Client: My target is ribosome-binding factor A from Clostridia: MNNYKQGRVNEEVKRALSNIIREIKDPRVPSLISVAAAKVSADLKYATIYVSVLGTYDEKELMKGLKAAKGFLRKRLGEVMQMRAVPELTFEIDRSAETGARINELLKGLDK

My starting antibody Fv is: VH: QVQLQQSDAELVKPGASVKISCKASGYLSNVLEMHWVKQKPEQGLEWIGYISHGDGDTKYNEKFKGKATLTADKSSSTAYMQLNSLTSEDSAVYFCKMLIPLYWGQGTTLTVSS VL: DIVMTQSQKFMSTSLGNRVSVTCKASQNIGDNLAWFQQKPGQSPKTLIYSASIRSSGVPDRFTGSGSGTDFTLTINNVQSEDLAEYFCQQTKSYPLTFGGGTKLEIK

Co-folded model of the target and the binder:
């Protein structure tokens, strides 16, 4: 699979899950959760979904909530994208915003 | 079809224990978390807790700690709730349910004869 | 614990009318609210989640509204099969809690 086809699949999965992820109403999953990126394997069997959360959250509880919702998310993804074979989902937390804030604090000479 | 199938109604004596089962079918068999709810006509609905099949993670409503024990068998997509030291106050309909998606089992009626 | 209050325990109406069932949370829960319908002798059925999103297969005469602490389930054009008890549930915090229920009678 060339880079253009792979990038298009990644963006389509990201877009679909960005809408679907807001349907999760679970104490462990913050309402202001978003999909920062999706990385679908070349064989389309696996996808890593990078999530971003605005505000404070418990990382261990968030991962438990997303794991509990995995079956629901796969079903909805298959329906929205009209896929017969839906990739298995793995979740990771996008830390780019958190990393940026920490760097800014170090440059100011502040510690948390 | 997609279903949560619970075990049959139970009639038991005070002081005994009972174990209620809930089996997920269809795509719900891949949803590895089960919640339990107690319903009494005059007291409404009360959340008991959840069990995660994958890692055995549990969370209980403080009110039901010591009363209920949640377990699961991942290979059969079946969750269990054991209720101990039964009294007439435990007579109720018990539901399994999923939070994501929101599905309910058919309920299991427990009658504790006093 | 978040207390969910349904102030009217019973409501009576006629076919074709519009009825509103209310639910109040003891603290801000955003849109973390679901509505269930339970017909006599049956298990609950999900009508609305996320305060306003209808579950699959639910007629569009059922609508959910509100956010924060005050929520409403509105049933337009009430039908005979709407004879049921209606419950709200919050999904913001553990323990998950339910409203006391509102029984709807159809004349």
């Amino acid at each position: 699979m060339n880079n253009y086809k792979q990038g298009r699949v990644n963006e389509e999965v990201k877009r679909a899950l960005s809408n679907i992820i807001r349907e999760i109403k679970d104490p462990r999953v913050p309402s202001l959760i978003s999909v920062a990126a999706a990385k679908v394997s070349a064989d389309l069997k696996y996808a890593t979904i990078y999530v971003s959360v605005l505000g404070t959250y418990d990382e261990k509880e968030l991962m438990k909530g997303l794991k509990a919702a995995k079956g629901f998310l796969r079903k909805r993804l298959g329906e929205v994208m009209q896929m017969r074979a839906v990739p298995e989902l793995t979740f990771e937390i996008d830390r780019s915003a958190e990393t940026g804030a920490r760097i800014n604090e170090l440059l100011k000479g502040l510690d948390k | 079809q997609v279903q949560l199938q619970q075990s049959d109604a139970e009639l038991v004596k005070p002081g005994a224990s009972v174990k209620i089962s809930c089996k997920a079918s269809g795509y719900l068999s891949n949803v590895l978390e089960m919640h339990w709810v107690k319903q009494k006509p005059e007291q409404g609905l009360e959340w008991i807790g959840y069990i995660s099949h994958g890692d055995g993670d549990t969370k209980y409503n403080e009110k039901f700690k010591g009363k209920a024990t949640l377990t699961a068998d991942k290979s059969s997509s079946t969750a269990y709730m054991q209720l101990n030291s039964l009294t007439s106050e435990d007579s109720a309909v018990y539901f399994c349910k999923m939070l994501i998606p929101l599905y309910w089992g058919q309920g299991t009626t427990l009658t504790v004869s006093s | 614990d978040i207390v969910m209050t349904q102030s009217q325990k019973f409501m009576s109406t006629s076919l074709g009318n519009r009825v509103s069932v209310t639910c109040k949370a003891s603290q801000n829960i955003g849109d973390n609210l679901a509505w269930f319908q339970q017909k006599p002798g049956q298990s609950p059925k999900t009508l609305i989640y996320s305060a306003s999103i209808r579950s699959s297969g639910v007629p569009d005469r059922f609508t959910g509204s509100g956010s924060g602490t005050d929520f409403t389930l509105t049933i337009n054009n009430v039908q005979s099969e709407d004879l049921a008890e209606y419950f709200c549930q919050q999904t913001k915090s553990y323990p998950l809690t339910f409203g006391g229920g509102t029984k709807l009678e159809i004349k």

Where does it sit?

Consultant: On the target's I24 to S31 loop, neighbouring E23, and a lysine-rich helical surface between K60 and R76. Every structure and outcome here comes from computation, not measurement. Numbering is sequential along each chain, and residues with no heavy-chain or light-chain label are the target's.

Client: Take heavy-chain Y50M + light-chain Y49R + S93D + Y94K. Heavy-chain Y50 and light-chain Y94 hydrogen-bond to R28, light-chain Y49 bonds to E23, and light-chain S93 grazes P27. Better, worse or a tie?

Consultant: Far worse, by prediction, with no reliable placement on the target. Losing three hydrogen-bonding rings at once probably costs too much.

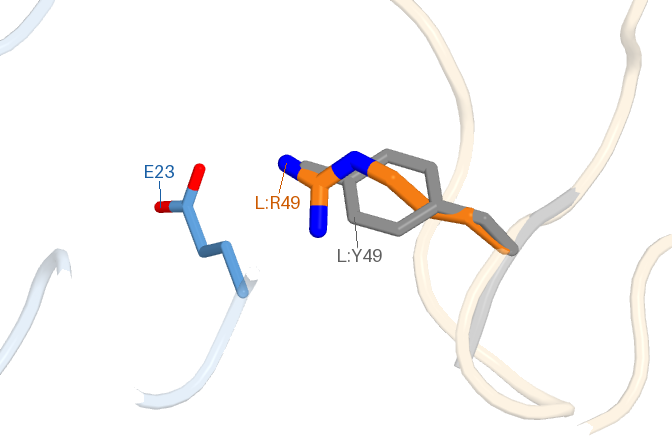
Light-chain Y49R overlaid near E23, with the old side chain gray, the new one orange and target residues blue. Dashes in these pictures mark polar contacts in a single prediction; the discussion ignores those that don't recur across predictions.

Client: Does binding rise after light-chain T91L + Y94N? The threonine rests against K25, and the tyrosine against P27 and R28.

Consultant: No, predicted binding falls sharply, and the complex is uncertain. Asparagine may be too small to cover that loop, though neither swap is isolated.

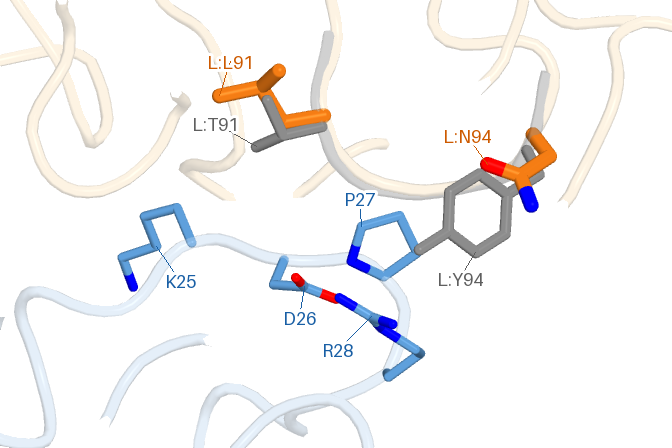
Light-chain T91L + Y94N overlaid near K25, D26, P27 and R28.

Client: Is heavy-chain D57E + light-chain Y49F expected to increase affinity? The aspartate forms a salt bridge with K64, and the tyrosine bonds to E23.

Consultant: No, a large decrease is expected, without a dependable pose. Both swaps are conservative, but phenylalanine lacks the hydroxyl that bonds to E23, a possible cause.

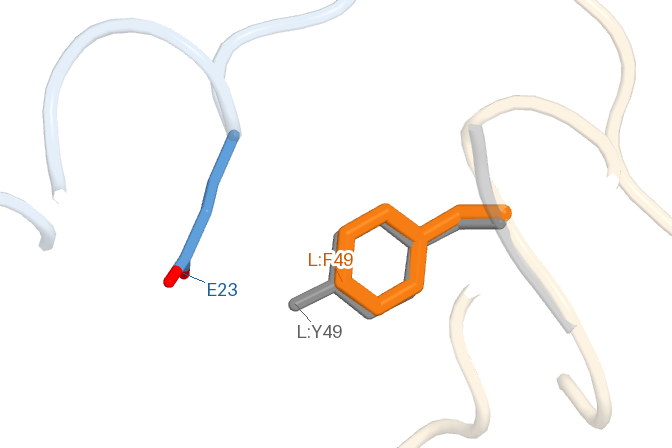
Light-chain Y49F overlaid beside E23.

Client: How would you rate heavy-chain Y27Q + E33Q + P101L + light-chain Y94F? In order, the old residues touch K75, bridge to R28, touch F72 and bond to R28.

Consultant: Much worse in the prediction, with no clear docking. Removing both a charge and a hydroxyl from around R28 may matter, but four swaps share the blame.

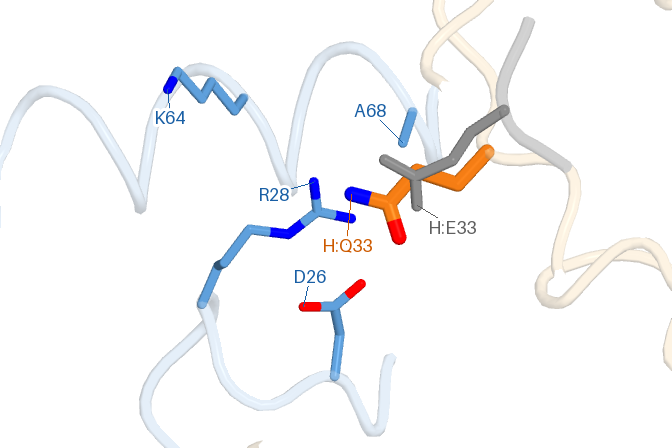
Heavy-chain E33Q overlaid among D26, R28, K64 and A68.

Client: Does binding rise with heavy-chain L99F + light-chain Y49N + T91M + Y94V? Those positions contact D26, E23, K25 and the P27–R28 pair, respectively.

Consultant: No, computed binding drops steeply, leaving no trustworthy pose. Two tyrosines shrink while two other residues grow, which probably spoils the fit around the loop.

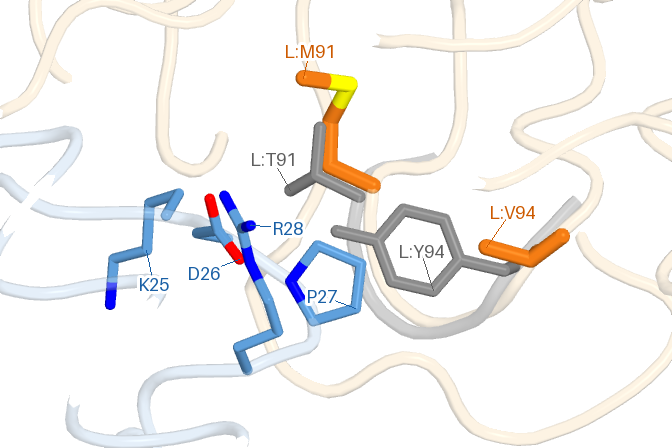
Light-chain Y94V + T91M overlaid near K25, D26, P27 and R28.

Client: Should heavy-chain L99S + I100F + light-chain S93R + Y94Q increase affinity? The leucine touches D26, the isoleucine I24, D26, A69 and F72, and the light-chain pair P27, with the tyrosine also holding R28.

Consultant: No, a decrease is expected, and the antibody docks differently. Heavy-chain F100 meets V9, V13, L44, M81 and M83, heavy-chain S99 bonds to the M81 and Q82 backbone, and neither light-chain replacement keeps a contact. The new patch apparently fails to make up for the old one.

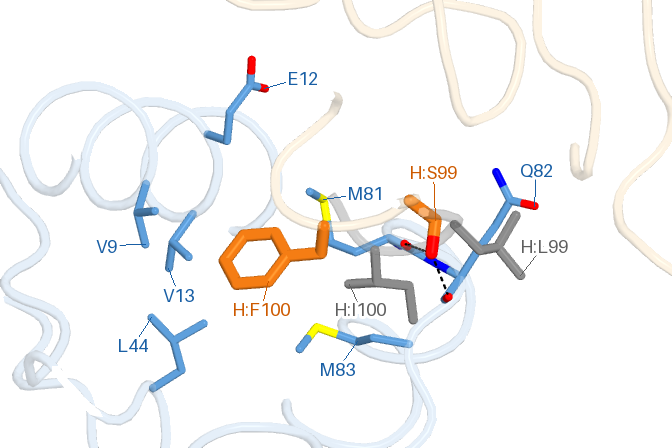
Heavy-chain I100F + L99S near V9, V13, L44, M81, Q82 and M83, with the earlier binder superposed.

Client: What is your call on heavy-chain I100M + light-chain G30E? The isoleucine lies against I24, D26, A69 and F72, while the glycine has no lasting contact.

Consultant: Better, as modelled, so this design becomes the baseline. Heavy-chain M100 keeps I24, A69 and F72 but leaves D26, and light-chain E30 brushes S31. Flexible methionine may suit that hydrophobic patch, though either swap could be responsible.

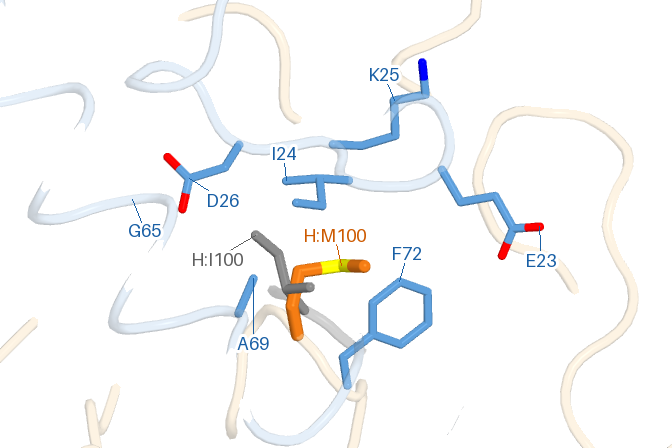
Heavy-chain I100M with I24, D26, A69 and F72.

Client: Does binding rise after heavy-chain M100F + light-chain T91L? The methionine occupies that patch, and the threonine now bonds to the K25 backbone.

Consultant: No, it is predicted to fall. Heavy-chain F100 touches I24, K25 and F72 but loses A69. Light-chain L91 touches K25 without the bond, and light-chain Y94 stops packing against R28. The rigid ring may fit the patch less well.

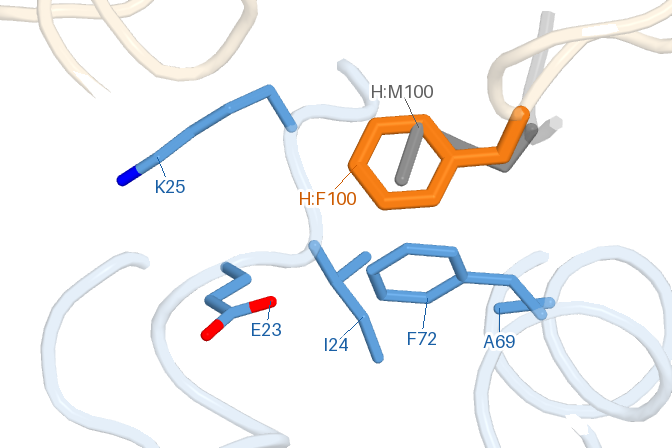
Heavy-chain M100F with I24, K25, A69 and F72.

Client: Would you expect higher affinity from heavy-chain V31W + E33L + light-chain E30T + Y94H? The valine has no steady partner, heavy-chain E33 and the tyrosine hold R28, and light-chain E30 skims S31.

Consultant: No, I expect a large decrease, and no pose is convincing. Leucine cannot form the salt bridge to R28, a plausible contributor.

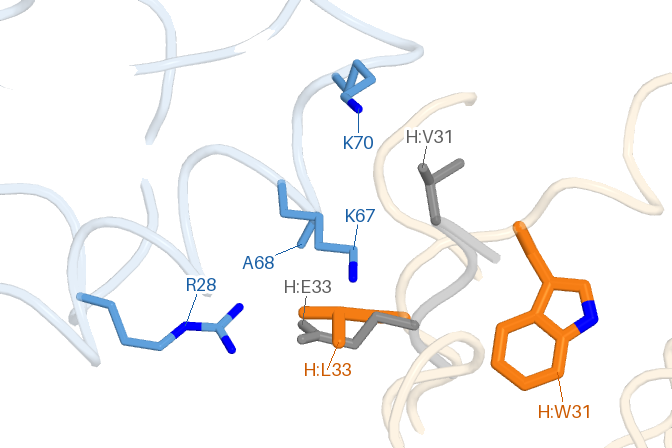
Heavy-chain E33L + V31W overlaid near R28, K67, A68 and K70.

Client: Is heavy-chain L32S + S52D + G54D better, worse or a tie? Only the glycine reaches the target, just meeting K67.

Consultant: The prediction is better, and all three swaps join the baseline. Heavy-chain D52 bridges to K64 and K67, heavy-chain D54 bridges to K67, and heavy-chain S32 rests against K67. The unchanged heavy-chain D55 also picks up K64. An acidic cluster facing these lysines is the likely explanation.

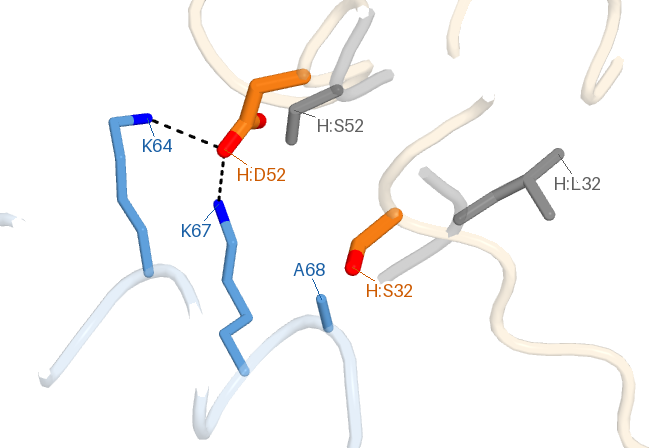
Heavy-chain L32S + S52D with K64, K67 and A68.

Client: Does binding rise with heavy-chain N30D + D57E + light-chain N32Y + Y94W? Heavy-chain N30 has no regular partner, the aspartate pairs with K64, light-chain N32 grazes K25 and D26, and the tyrosine holds P27 and R28.

Consultant: Yes, predicted binding rises, making this the baseline. Light-chain Y32 covers K25, D26 and S31 and bonds to the V29 and S31 backbone. The longer heavy-chain E57 reaches K60 as well as K64, while heavy-chain D30 stays unengaged. Light-chain W94 covers P27 and R28 without the hydrogen bond. Packing on K25 passes from light-chain T91 to light-chain D31.

Wider loop coverage probably helps, though no swap earns sole credit. D57E appearing here also shifts suspicion for its earlier poor showing toward light-chain Y49F.

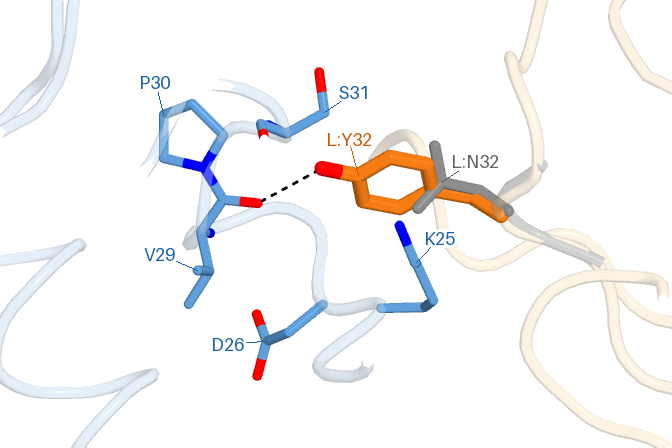
Light-chain N32Y with K25, D26, V29, P30 and S31.

Client: Is an affinity gain expected from heavy-chain L28N + H53L + E57D? The leucine touches G71, the histidine has no stable contact, and the glutamate bridges K60 and K64.

Consultant: No, little change is expected, and the baseline stays. Heavy-chain N28 and L53 make no steady contacts, heavy-chain D57 keeps only K64, and heavy-chain D52 and D55 lose that lysine. The contacts don't explain the tie.

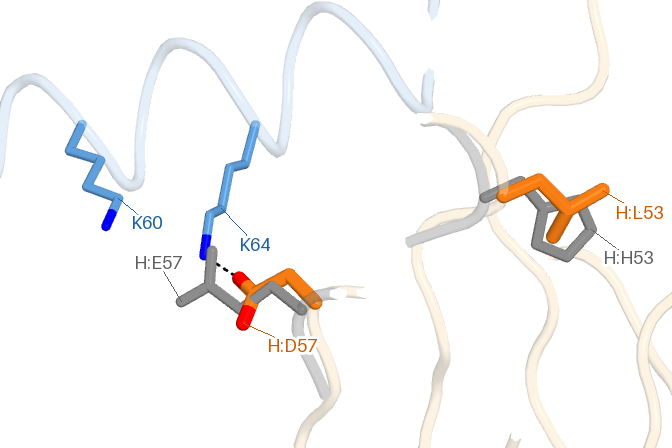
Heavy-chain E57D + H53L with K60 and K64.

Client: How do you rate heavy-chain E57D + light-chain T91L? The glutamate spans K60 and K64, and the threonine bonds to the K25 backbone.

Consultant: A predicted tie, so neither swap is kept. Heavy-chain D57 again retains only K64, and light-chain L91 trades the bond for packing on K25. Neither lost interaction looks essential here.

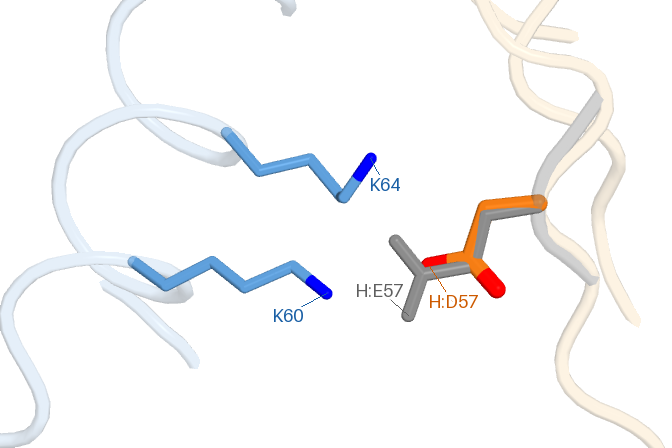
Heavy-chain E57D with K60 and K64.

Client: Does binding rise after light-chain Y49V + T91Y? The tyrosine bonds to E23 and now touches F72, while the threonine holds the K25 backbone.

Consultant: No, modelled binding falls a long way. Light-chain V49 loses both partners, and light-chain Y91 simply leans on K25. Other contacts reshuffle, with heavy-chain E57 releasing K60. Valine seems too short, and the added ring may crowd the loop.

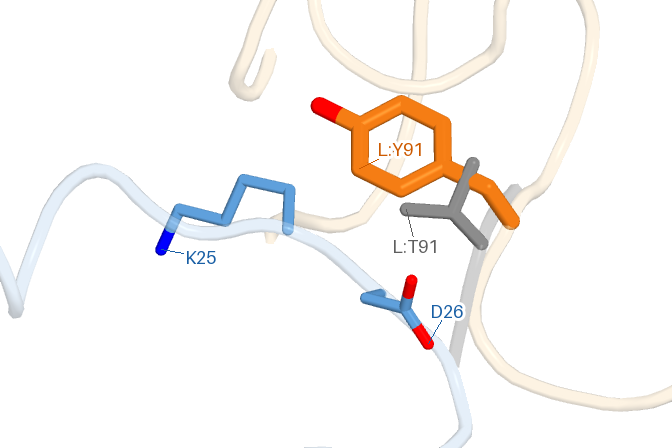
Light-chain T91Y with K25 and D26.

Client: Should affinity increase with heavy-chain E33S + light-chain L96F? The glutamate bridges R28 and touches A68, close to acidic D26, and the leucine contacts P27.

Consultant: No, a decrease is predicted. Heavy-chain S33 hardly reaches R28 or A68, while light-chain F96 keeps P27. Heavy-chain S32 gains a bond to the A68 backbone, but bridges from heavy-chain D52 to K67 and heavy-chain E57 to K60 disappear. The R28 bridge seems worth any repulsion from D26.

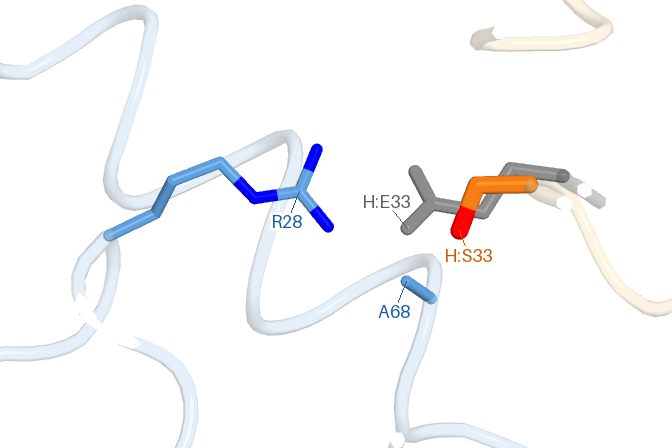
Heavy-chain E33S with R28 and A68.

Client: What is your verdict on heavy-chain P101E + light-chain Y32E + W94L? The proline touches F72, the tyrosine lines the loop at K25, D26, V29 and S31, and the tryptophan covers P27 and R28.

Consultant: Far worse, as computed, with no credible pose. Two large rings go, and acids would land near hydrophobic F72 and acidic D26. Any of these could hurt.

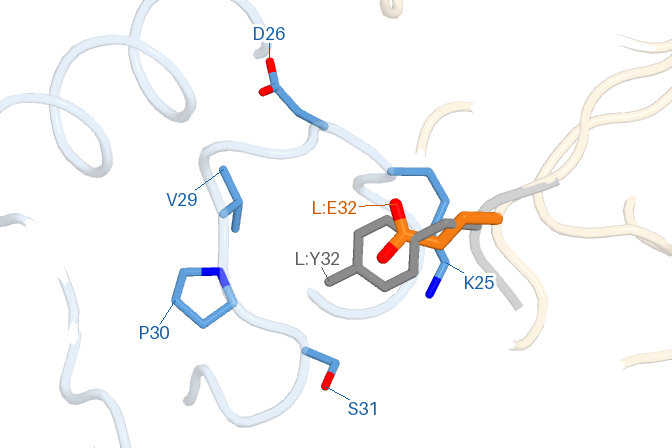
Light-chain Y32E overlaid near K25, D26, V29, P30 and S31.

Client: Does binding rise with light-chain Y32W + T91F? Both old residues bond to the loop's backbone, the tyrosine at V29 and S31, the threonine at K25.

Consultant: No, predicted binding declines. Light-chain W32 still covers K25, D26 and S31, and light-chain F91 touches K25, but those bonds vanish, as does one from light-chain E30 to S31. Bulk apparently cannot replace the hydroxyls together.

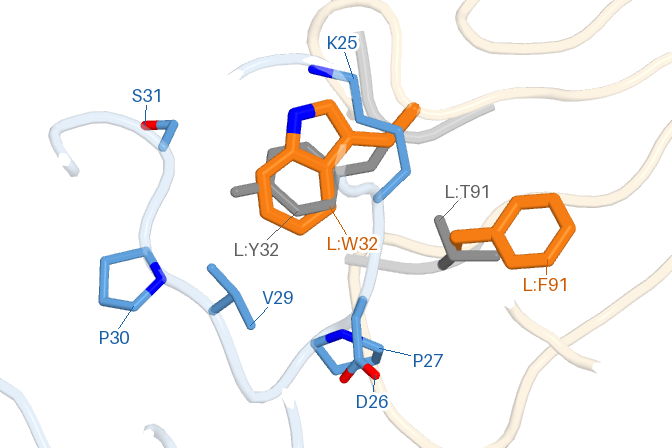
Light-chain Y32W + T91F with K25, D26, P27, V29 and S31.

Client: Is heavy-chain D52P + light-chain Y32W + T91I expected to increase affinity? The aspartate bridges K64 and K67, and the other two make those same backbone bonds.

Consultant: No, a decrease is expected. Heavy-chain P52 has no steady contact, and heavy-chain D55 loses K64. Light-chain W32 packs without bonding, while light-chain I91 only grazes K25, D26 and P27. Weakening both polar networks probably accounts for it.

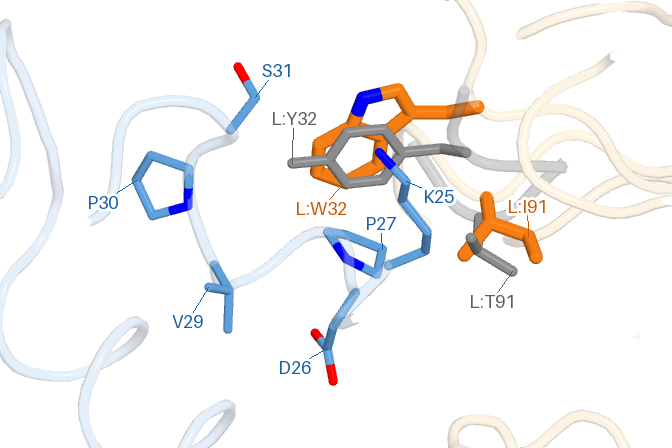
Light-chain Y32W + T91I with K25, D26, P27, V29 and S31.

Client: Which design comes out best overall?

Consultant: The one carrying heavy-chain N30D + L32S + S52D + G54D + D57E + I100M + light-chain G30E + N32Y + Y94W. It is predicted to bind far better than the start, with a confidently modelled interface.

Its sequence is: VH: QVQLQQSDAELVKPGASVKISCKASGYLSDVSEMHWVKQKPEQGLEWIGYIDHDDGETKYNEKFKGKATLTADKSSSTAYMQLNSLTSEDSAVYFCKMLMPLYWGQGTTLTVSS VL: DIVMTQSQKFMSTSLGNRVSVTCKASQNIEDYLAWFQQKPGQSPKTLIYSASIRSSGVPDRFTGSGSGTDFTLTINNVQSEDLAEYFCQQTKSWPLTFGGGTKLEIK

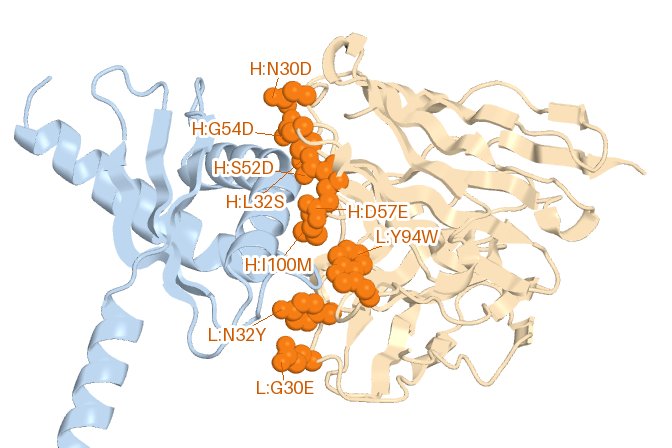
The whole final complex, with the target pale blue, the binder pale orange and side chains that differ from the start as orange spheres.

Client: What does this target want from a binder?

Consultant: The predictions favor acids at heavy-chain 52, 54, 55 and 57 facing the lysines, chiefly K64 and K67, with either acid serving at 57. For R28, they favor heavy-chain E33 and Y50 plus tryptophan or tyrosine at light-chain 94. The I24, A69 and F72 patch suits a flexible hydrophobic residue such as heavy-chain M100, beside heavy-chain P101. Light-chain Y32 supplies packing and backbone bonds along the loop, light-chain D31 pairs with K25, and light-chain Y49 bonds to E23.

They argue against stripping those rings or the charge facing R28, against phenylalanine at heavy-chain 100, and against aromatic residues at light-chain 91, where threonine fits and leucine can be tolerated. Because the swaps come in groups, each single-position preference remains an inference.